Designing an antibody Fv against a DUF3303 protein

The binder covers a largely helical surface of a DUF3303 domain-containing protein from Pseudomonadota, where acidic side chains mix with polar and hydrophobic ones.

Target: MYFFAEHRHTGATCFSKDESKTVLFDNLITEANEHGVKIHQFLKCAPEHRFFFVLEAEDYQAIHNFFQQVFTLGDIEIVPAISAL

Starting binder: VH: EVQLQESGPSLVKPSQTLSLTCSVTGDSITSGEFSWIRKFPGNKLEYMGYINQNGKILYHPSLKSRISITRDTSKNQHYLQLSSVTTEDTATYYCANRIERYWGEGTLVTVSA VL: DIVLTQSPATLSVTPGDSVSLSCRASQSVVTNLHWYQQKSHESPRLLIKYASQSLSGIPSRFSGSGSGTDFTLSINSVETEDFGMYFCQQRYGWPFTFGGGTKLEIK

A model of the two together, with the target as the first chain:
């Protein structure tokens, strides 16, 4: 199953200079397979404080577990999708 | 299977630089993330830092001024350098993949005058 | 740094006993808490990932539970091969940290 996800925070809540928080997004990359998640794309739009993901997983529970450590760092929208390719 | 093996000197004098090599087989070092971890006498473990598949590096804050983690993708190796060592740096040094599923055998490094 | 406190420091048991090892975090690590076994002269071995997830090749007598700050590794019916050190590790906050360990030894 494919998922499109967007993480969003604000200029006031930006953590780009805080290693204790940026490590949590690095964890997503390293630990994706441990949650049964494949990352097809992970794109950062730093000026807009938005991160975009194209993910593949068996179900929403895998996506939930994958994002759980970053839930408090901003808002996450998750949209299930079908690949057109 | 992924295998990791540490190599380097077992004895280093105070104020010198400790240099260790991690040789990785069974996978490319650019397809995963790798870390250095040390175990002090008395069973205290310290996560020293890691290098990710894109070459991003993160160091333990207490070591940041004297640690260097680098890699050579052509040799499939990554390296630890720790400068200005003291007897408090005596430990068994491990390389591991960052999810810590695969660990090297560890190498004891003694810092002694 | 997130401090992980393991208790007890030493646990003396007879083979066949069931035991629980505790790991308490100084702040929430959600479920990003992992358990390792280290026997004498060996490298650490991952037993449980993400607080409670099992791994292939690890005996089913090992199980984990907890979230947030309080975590437990349970060994149902300890076998003689299980004696050694047990460490918890968090990968939620940088720097990643380990607990001080629990030594499981024969009574």
């Amino acid at each position: 199953m494919y998922f499109f996800a967007e993480h969003r925070h604000t200029g006031a809540t930006c953590f780009s200079k805080d290693e204790s928080k940026t490590v949590l997004f690095d964890n997503l990359i390293t630990e994706a397979n441990e949650h049964g998640v494949k990352i097809h794309q992970f794109l950062k739009c730093a000026p807009e404080h938005r991160f975009f993901f194209v993910l593949e997983a068996e179900d929403y529970q895998a996506i939930h577990n994958f994002f759980q450590q970053v839930f408090t760092l901003g808002d996450i929208e998750i949209v299930p999708a079908i690949s057109a390719l | 299977e992924v295998q990791l093996q540490e190599s380097g000197p077992s004895l280093v004098k105070p104020s010198q630089t400790l240099s260790l090599t991690c040789s990785v087989t069974g996978d490319s070092i650019t397809s995963g993330e790798f870390s250095w971890i040390r175990k002090f006498p008395g069973n205290k473990l310290e996560y020293m830092g890691y290098i990710n598949q894109n070459g991003k590096i993160l160091y333990h804050p207490s070591l940041k001024s004297r640690i260097s983690i680098t890699r050579d993708t052509s040799k499939n190796q990554h390296y630890l350098q720790l400068s200005s060592v003291t007897t408090e740096d005596t430990a068994t040094y491990y390389c591991a993949n960052r999810i810590e599923r695969y660990w090297g055998e560890g190498t004891l490094v003694t810092v002694s005058a | 740094d997130i401090v992980l406190t393991q208790s007890p420091a030493t646990l003396s048991v007879t083979p066949g006993d069931s035991v629980s090892l505790s790991c308490r975090a100084s702040q929430s690590v959600v479920t990003n808490l992992h358990w390792y076994q280290q026997k004498s002269h060996e490298s650490p071995r991952l037993l449980i990932k993400y607080a409670s997830q099992s791994l292939s090749g690890i005996p089913s007598r090992f199980s984990g539970s907890g979230s947030g700050t309080d975590f437990t590794l349970s060994i149902n019916s300890v076998e003689t091969e299980d004696f050694g050190m047990y460490f918890c590790q968090q990968r939620y906050g940088w720097p990643f940290t380990f607990g001080g360990g629990t030594k499981l030894e024969i009574k």

Structures and outcomes alike come from computer predictions, not measurements. H: and L: mark the binder's heavy and light chains, each numbered sequentially, and unprefixed residues belong to the target. Each design modifies the baseline, the best so far, and is compared with it.

1. Q: How do H:glutamate 33 to glutamine (CDR-H1), H:tyrosine 50 to isoleucine (CDR-H2) and L:tyrosine 50 to arginine (CDR-L2) alter the interaction? H:Glu33 hydrogen-bonds to Thr30, H:Tyr50 grazes Val23 and Asp26, and L:Tyr50 hydrogen-bonds to Glu31 and lies against Glu34 and His35. A: The predicted interaction is greatly diminished. No reliable pose emerges, so no single replacement can be blamed.

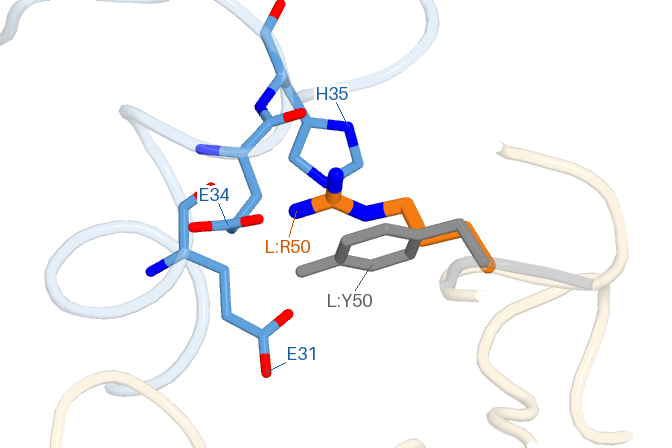
L:tyrosine 50 to arginine, overlaid on the earlier pose near Glu31, Glu34 and His35, with the old side chain gray, the new orange and target residues blue. Here and below, any dashes link polar atoms that lie close in one sampled model; the description keeps to bonds found in a majority of the models.

2. Q: Is pairing H:tyrosine 50 to isoleucine with H:leucine 58 to valine better, worse or the same? In CDR-H2, H:Tyr50 skims Val23 and Asp26, while H:Leu58 rests on Glu19 and Val23. A: Much worse, by prediction, with no dependable pose. Shrinking both side chains may leave Val23 poorly covered.

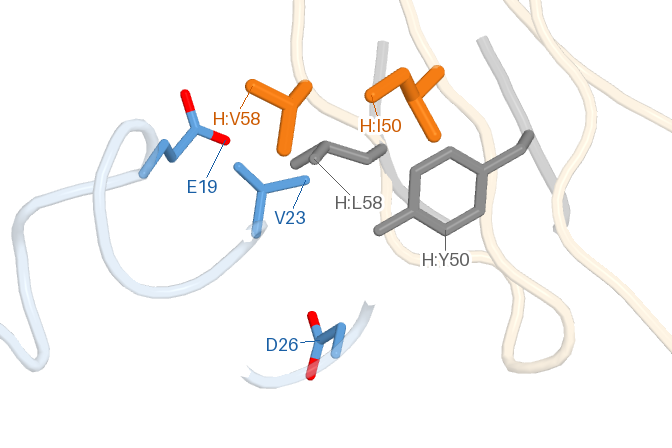
H:leucine 58 to valine and H:tyrosine 50 to isoleucine, near Glu19, Val23 and Asp26.

3. Q: Do H:glutamate 33 to arginine and L:glycine 93 to lysine (CDR-L3) improve binding? H:Glu33 bonds to Thr30, and L:Gly93 has no lasting contact. A: No, predicted binding falls sharply, and the pose is uncertain. Adding positive charge is apparently not enough, even against an acidic surface.

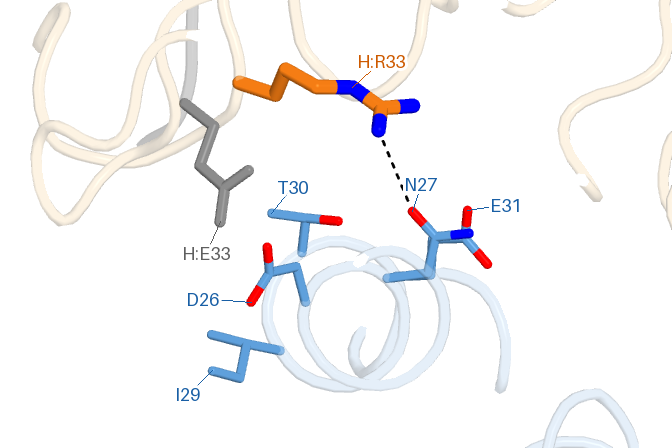
H:glutamate 33 to arginine, near Asp26, Asn27 and Thr30.

4. Q: What effect do H:glutamate 33 to arginine, L:asparagine 32 to leucine (CDR-L1) and L:tyrosine 50 to asparagine have? H:Glu33 hydrogen-bonds to Thr30, L:Asn32 to Glu31 and Gln69, and L:Tyr50 to Glu31. A: The modelled interaction is diminished. H:Arg33 bonds to Asn27 instead, L:Leu32 leans on Gln69, and L:Asn50 only brushes His35. Losing hydrogen bonds and packing around Glu31 may contribute.

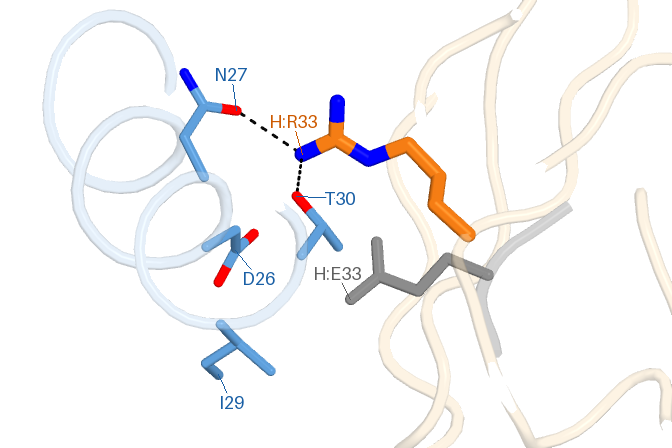
H:glutamate 33 to arginine, beside Asp26, Asn27 and Thr30.

5. Q: How does a design with H:leucine 58 to phenylalanine, H:isoleucine 99 to leucine (CDR-H3) and L:tyrosine 50 to histidine compare? H:Leu58 touches Glu19 and Val23, H:Ile99 touches Glu34, and L:Tyr50 spans Glu31, Glu34 and His35. A: It is predicted to be better, and all three replacements enter the baseline. H:Phe58 also reaches Thr22 and Asp26, H:Leu99 adds Thr30, and L:His50 hydrogen-bonds to Glu34. Asp26 trades its salt bridge with H:Lys56 for one with H:Arg98 and bonds to H:Asn52. Broader packing probably helps, though the credit cannot be divided here.

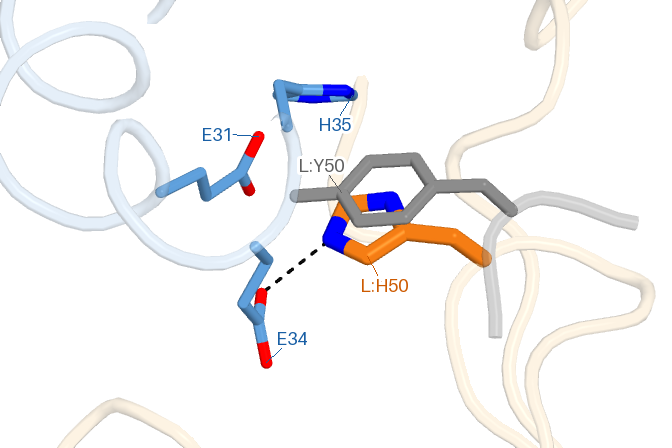
L:tyrosine 50 to histidine, near Glu31, Glu34 and His35.

6. Q: Does binding rise with H:arginine 98 to glutamate (CDR-H3), H:leucine 99 to phenylalanine and L:valine 30 to arginine (CDR-L1)? H:Arg98 pairs with Asp26 and bonds to Asn27, H:Leu99 covers Thr30 and Glu34, and L:Val30 meets Gln68. A: No, it is expected to be far weaker, and no trustworthy pose appears. Placing a negative charge near Asp26 is a plausible cause.

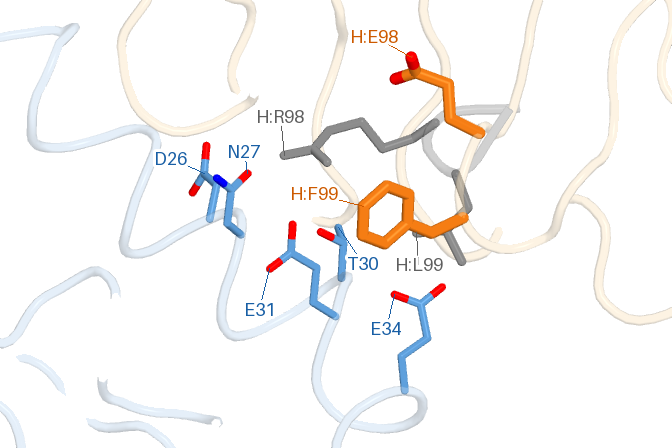
H:leucine 99 to phenylalanine and H:arginine 98 to glutamate, near Asp26, Thr30 and Glu34.

7. Q: How do H:glutamine 53 to leucine (CDR-H2), H:leucine 99 to phenylalanine and L:arginine 91 to leucine (CDR-L3) change the interaction? H:Gln53 grazes Ile29, H:Leu99 sits on Thr30 and Glu34, and L:Arg91 forms salt bridges with Glu31 and Glu34. A: It is greatly diminished in the prediction. H:Leu53 remains peripheral and H:Phe99 adds Glu31, but L:Leu91 keeps only a backbone bond to Asn27. Depriving the glutamates of that positive partner likely outweighs the added packing.

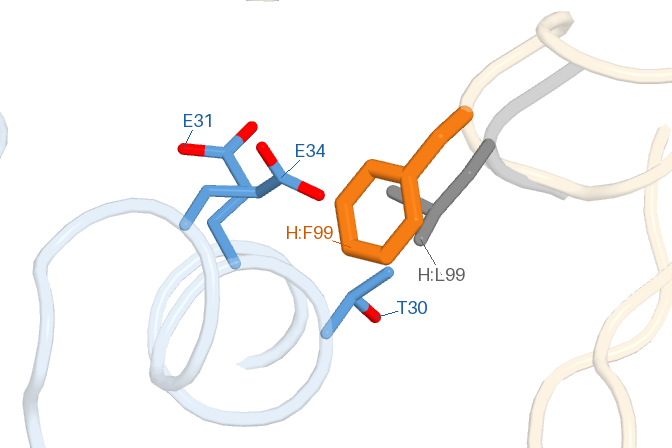
H:leucine 99 to phenylalanine, near Thr30, Glu31 and Glu34.

8. Q: Is H:leucine 99 to isoleucine with L:asparagine 32 to aspartate better, worse or the same? H:Leu99 contacts Thr30 and Glu34, and L:Asn32 hydrogen-bonds to Glu31 and Gln69. A: Far worse, as modelled. H:Ile99 makes only faint contact, while L:Asp32 bonds to Asn27 but sits close to Glu31. Charge repulsion and looser packing may both contribute.

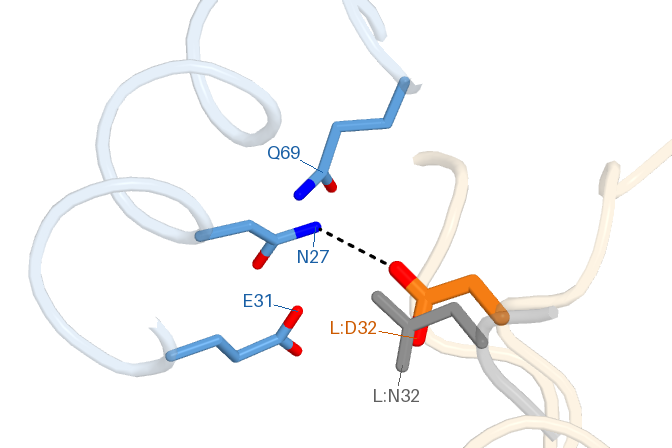
L:asparagine 32 to aspartate, near Asn27, Glu31 and Gln69.

9. Q: Do L:lysine 49 to arginine (framework) and L:phenylalanine 96 to leucine (CDR-L3) strengthen binding? L:Lys49 forms a salt bridge with Glu34, and L:Phe96 rests on Val23. A: No, predicted binding drops. L:Arg49 preserves the bridge, but L:Leu96 loses steady contact, and H:Arg98 loses its bridge to Asp26. The missing ring seems the likelier cause.

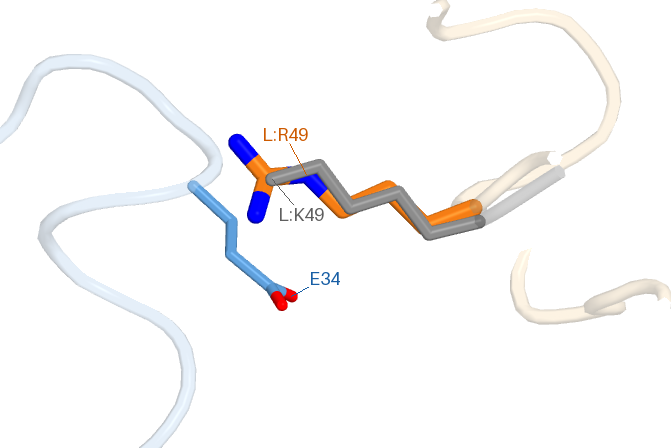
L:lysine 49 to arginine, beside Glu34.

10. Q: What does H:isoleucine 57 to threonine do to the interaction? This CDR-H2 residue hardly touches Glu19. A: The computed interaction is enhanced, and the replacement joins the baseline. H:Thr57 is just as marginal, but H:Tyr59 gains a backbone hydrogen bond to Glu19, H:Asn52 settles against Asp26, and H:Leu99 reaches Glu31. Some contacts go, including the bridge from H:Arg98 to Asp26. The benefit seems indirect, perhaps through a shift of the loop.

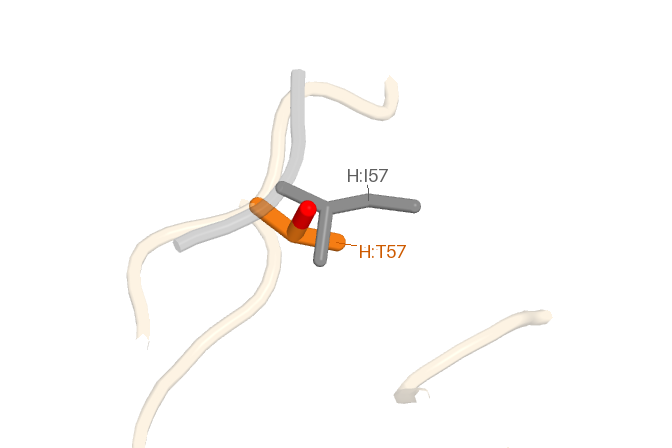
H:isoleucine 57 to threonine, with no target residue near enough to draw.

11. Q: Is H:phenylalanine 58 to asparagine better, worse or the same? The ring lies across Glu19, Val23 and Asp26. A: Worse, by prediction. H:Asn58 only skims Glu19 and Val23. H:Lys56 regains its bridge to Asp26, but the hydrogen bonds from H:Asn52 and H:Tyr59 disappear. The smaller side chain probably cannot replace the ring's broad contact.

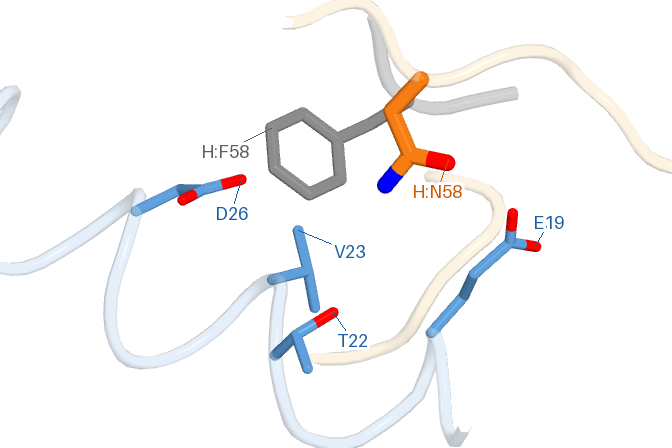
H:phenylalanine 58 to asparagine, near Glu19, Val23 and Asp26.

12. Q: Does H:phenylalanine 58 to isoleucine, at that same contact with Glu19, Val23 and Asp26, improve binding? A: No, expected binding falls steeply. H:Ile58 holds Glu19 and Val23 but misses Asp26, and H:Tyr50 loses its packing on Val23 and Asp26. Hydrophobicity alone appears insufficient, although the contacts do not clearly explain why asparagine costs less.

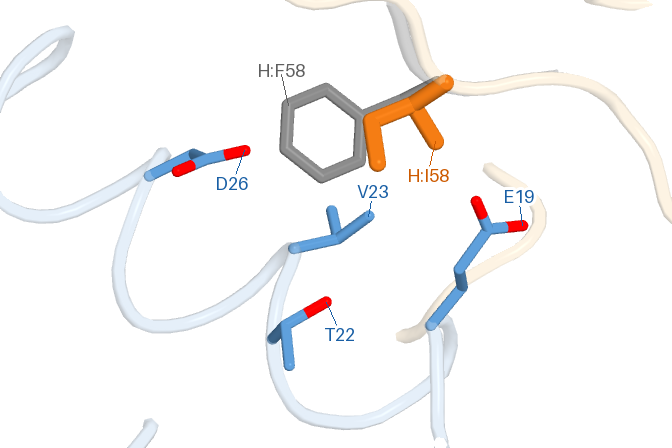
H:phenylalanine 58 to isoleucine, near Glu19, Val23 and Asp26.

13. Q: How do H:tyrosine 50 to aspartate and L:asparagine 32 to valine affect the interaction? H:Tyr50 now covers Val23 and hydrogen-bonds to Asp26, while L:Asn32 bonds to Glu31. A: The predicted interaction is greatly diminished, with no reliable pose. Swapping an aromatic hydrogen-bond donor for an acid near Asp26 may be responsible, though the valine could contribute.

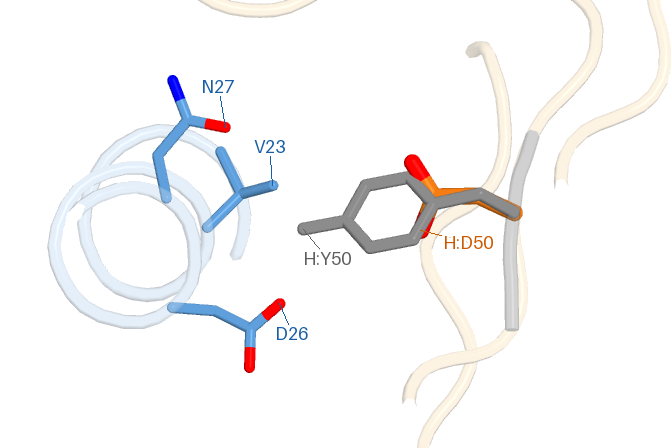
H:tyrosine 50 to aspartate, near Val23, Asp26 and Asn27.

14. Q: How does L:asparagine 32 to serine with L:tyrosine 92 to phenylalanine (CDR-L3) compare? L:Asn32 hydrogen-bonds to Glu31, while L:Tyr92 bonds to the Gln68 backbone and lies on Gln69. A: It is predicted to be better, and both replacements join the baseline. L:Ser32 makes no lasting contact, L:Phe92 presses against Gln68 and Gln69 while keeping a backbone bond to Gln69, and L:Phe96 gains Asn27. Better ring packing may outweigh the lost hydrogen bonds, but neither replacement is tested alone.

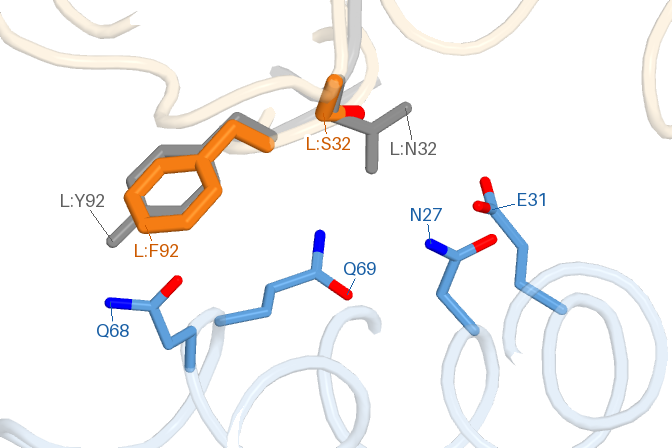
L:tyrosine 92 to phenylalanine and L:asparagine 32 to serine, near Glu31, Gln68 and Gln69.

15. Q: Does H:phenylalanine 58 to leucine, restoring the starting residue, help binding? The ring still spans Glu19, Val23 and Asp26. A: No, modelled binding is far weaker. H:Leu58 falls short of Asp26, and H:Tyr59 loses its bond to Glu19. The returning H:Lys56 salt bridge does not compensate. This lone replacement suggests that the ring's reach matters.

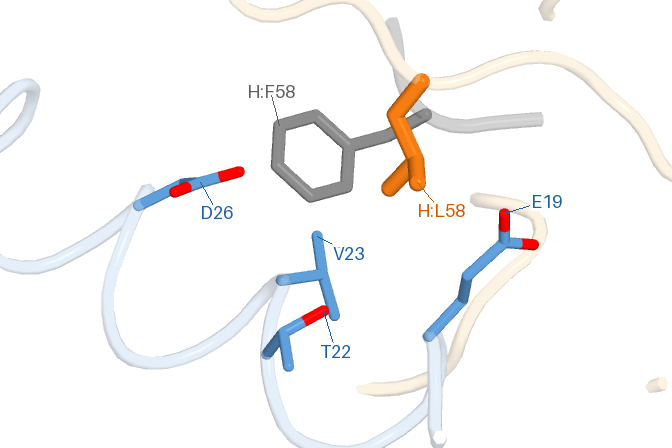
H:phenylalanine 58 to leucine, near Glu19, Val23 and Asp26.

16. Q: What follows from H:phenylalanine 58 to leucine with L:valine 30 to isoleucine and L:tryptophan 94 to valine (CDR-L3)? H:Phe58 covers Glu19, Val23 and Asp26, L:Val30 meets Gln68, and L:Trp94 touches Ser20 and Val23. A: The predicted interaction is greatly diminished. L:Ile30 adds Gln69 and L:Val94 keeps the same partners, but H:Leu58 misses Asp26, and H:Glu33 and H:Tyr50 lose hydrogen bonds. Leucine alone already costs heavily, so the other replacements are hard to judge.

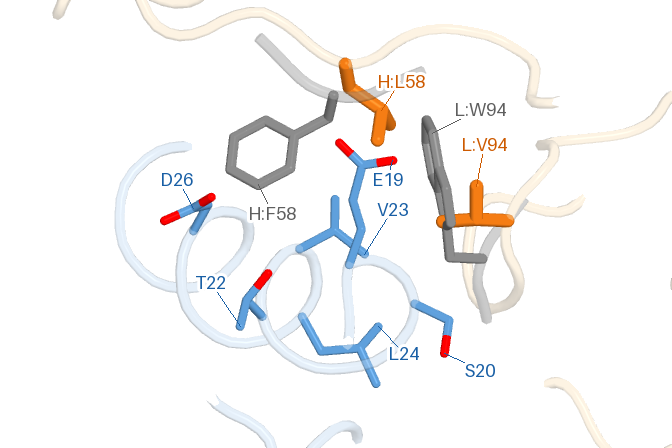
H:phenylalanine 58 to leucine and L:tryptophan 94 to valine, near Glu19, Ser20, Val23 and Asp26.

The best overall is design 14, predicted to bind far better than the start, with a confidently modelled interface. It carries H:Thr57, H:Phe58, H:Leu99, L:Ser32, L:His50 and L:Phe92.

Final binder: VH: EVQLQESGPSLVKPSQTLSLTCSVTGDSITSGEFSWIRKFPGNKLEYMGYINQNGKTFYHPSLKSRISITRDTSKNQHYLQLSSVTTEDTATYYCANRLERYWGEGTLVTVSA VL: DIVLTQSPATLSVTPGDSVSLSCRASQSVVTSLHWYQQKSHESPRLLIKHASQSLSGIPSRFSGSGSGTDFTLSINSVETEDFGMYFCQQRFGWPFTFGGGTKLEIK

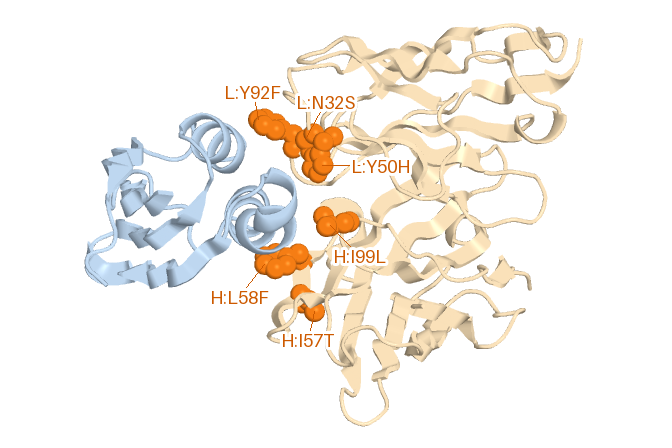
The whole final complex, with the target pale blue, the binder pale orange and side chains differing from the start as orange spheres.

What does this target want? The predictions favor aromatic cover around Val23 and Asp26, most clearly from H:Phe58, supported by H:Tyr50 and L:Trp94. Single replacements also support threonine at neighboring H:57.

Other preferences rest on combined replacements or modelled contacts. The predictions favor positive partners for the glutamates: H:Lys64 for Glu19, L:Arg91 for Glu31 and L:Lys49 for Glu34. Hydrogen bonds come from H:Asn52 to Asp26, H:Arg98 to Asn27, H:Glu33 to Thr30 and L:His50 to Glu34. Hydrophobic packing suits H:Leu99 over Thr30, Glu31 and Glu34, L:Phe96 on Asn27, and L:Phe92 on Gln68 and Gln69, with a small serine at L:32.

The predictions disfavor shrinking the rings at H:50, H:58 and L:96, removing the charge at L:91, and introducing acids at H:50, H:98 or L:32. Extra positive charge is no shortcut either, since every design that adds it fares worse.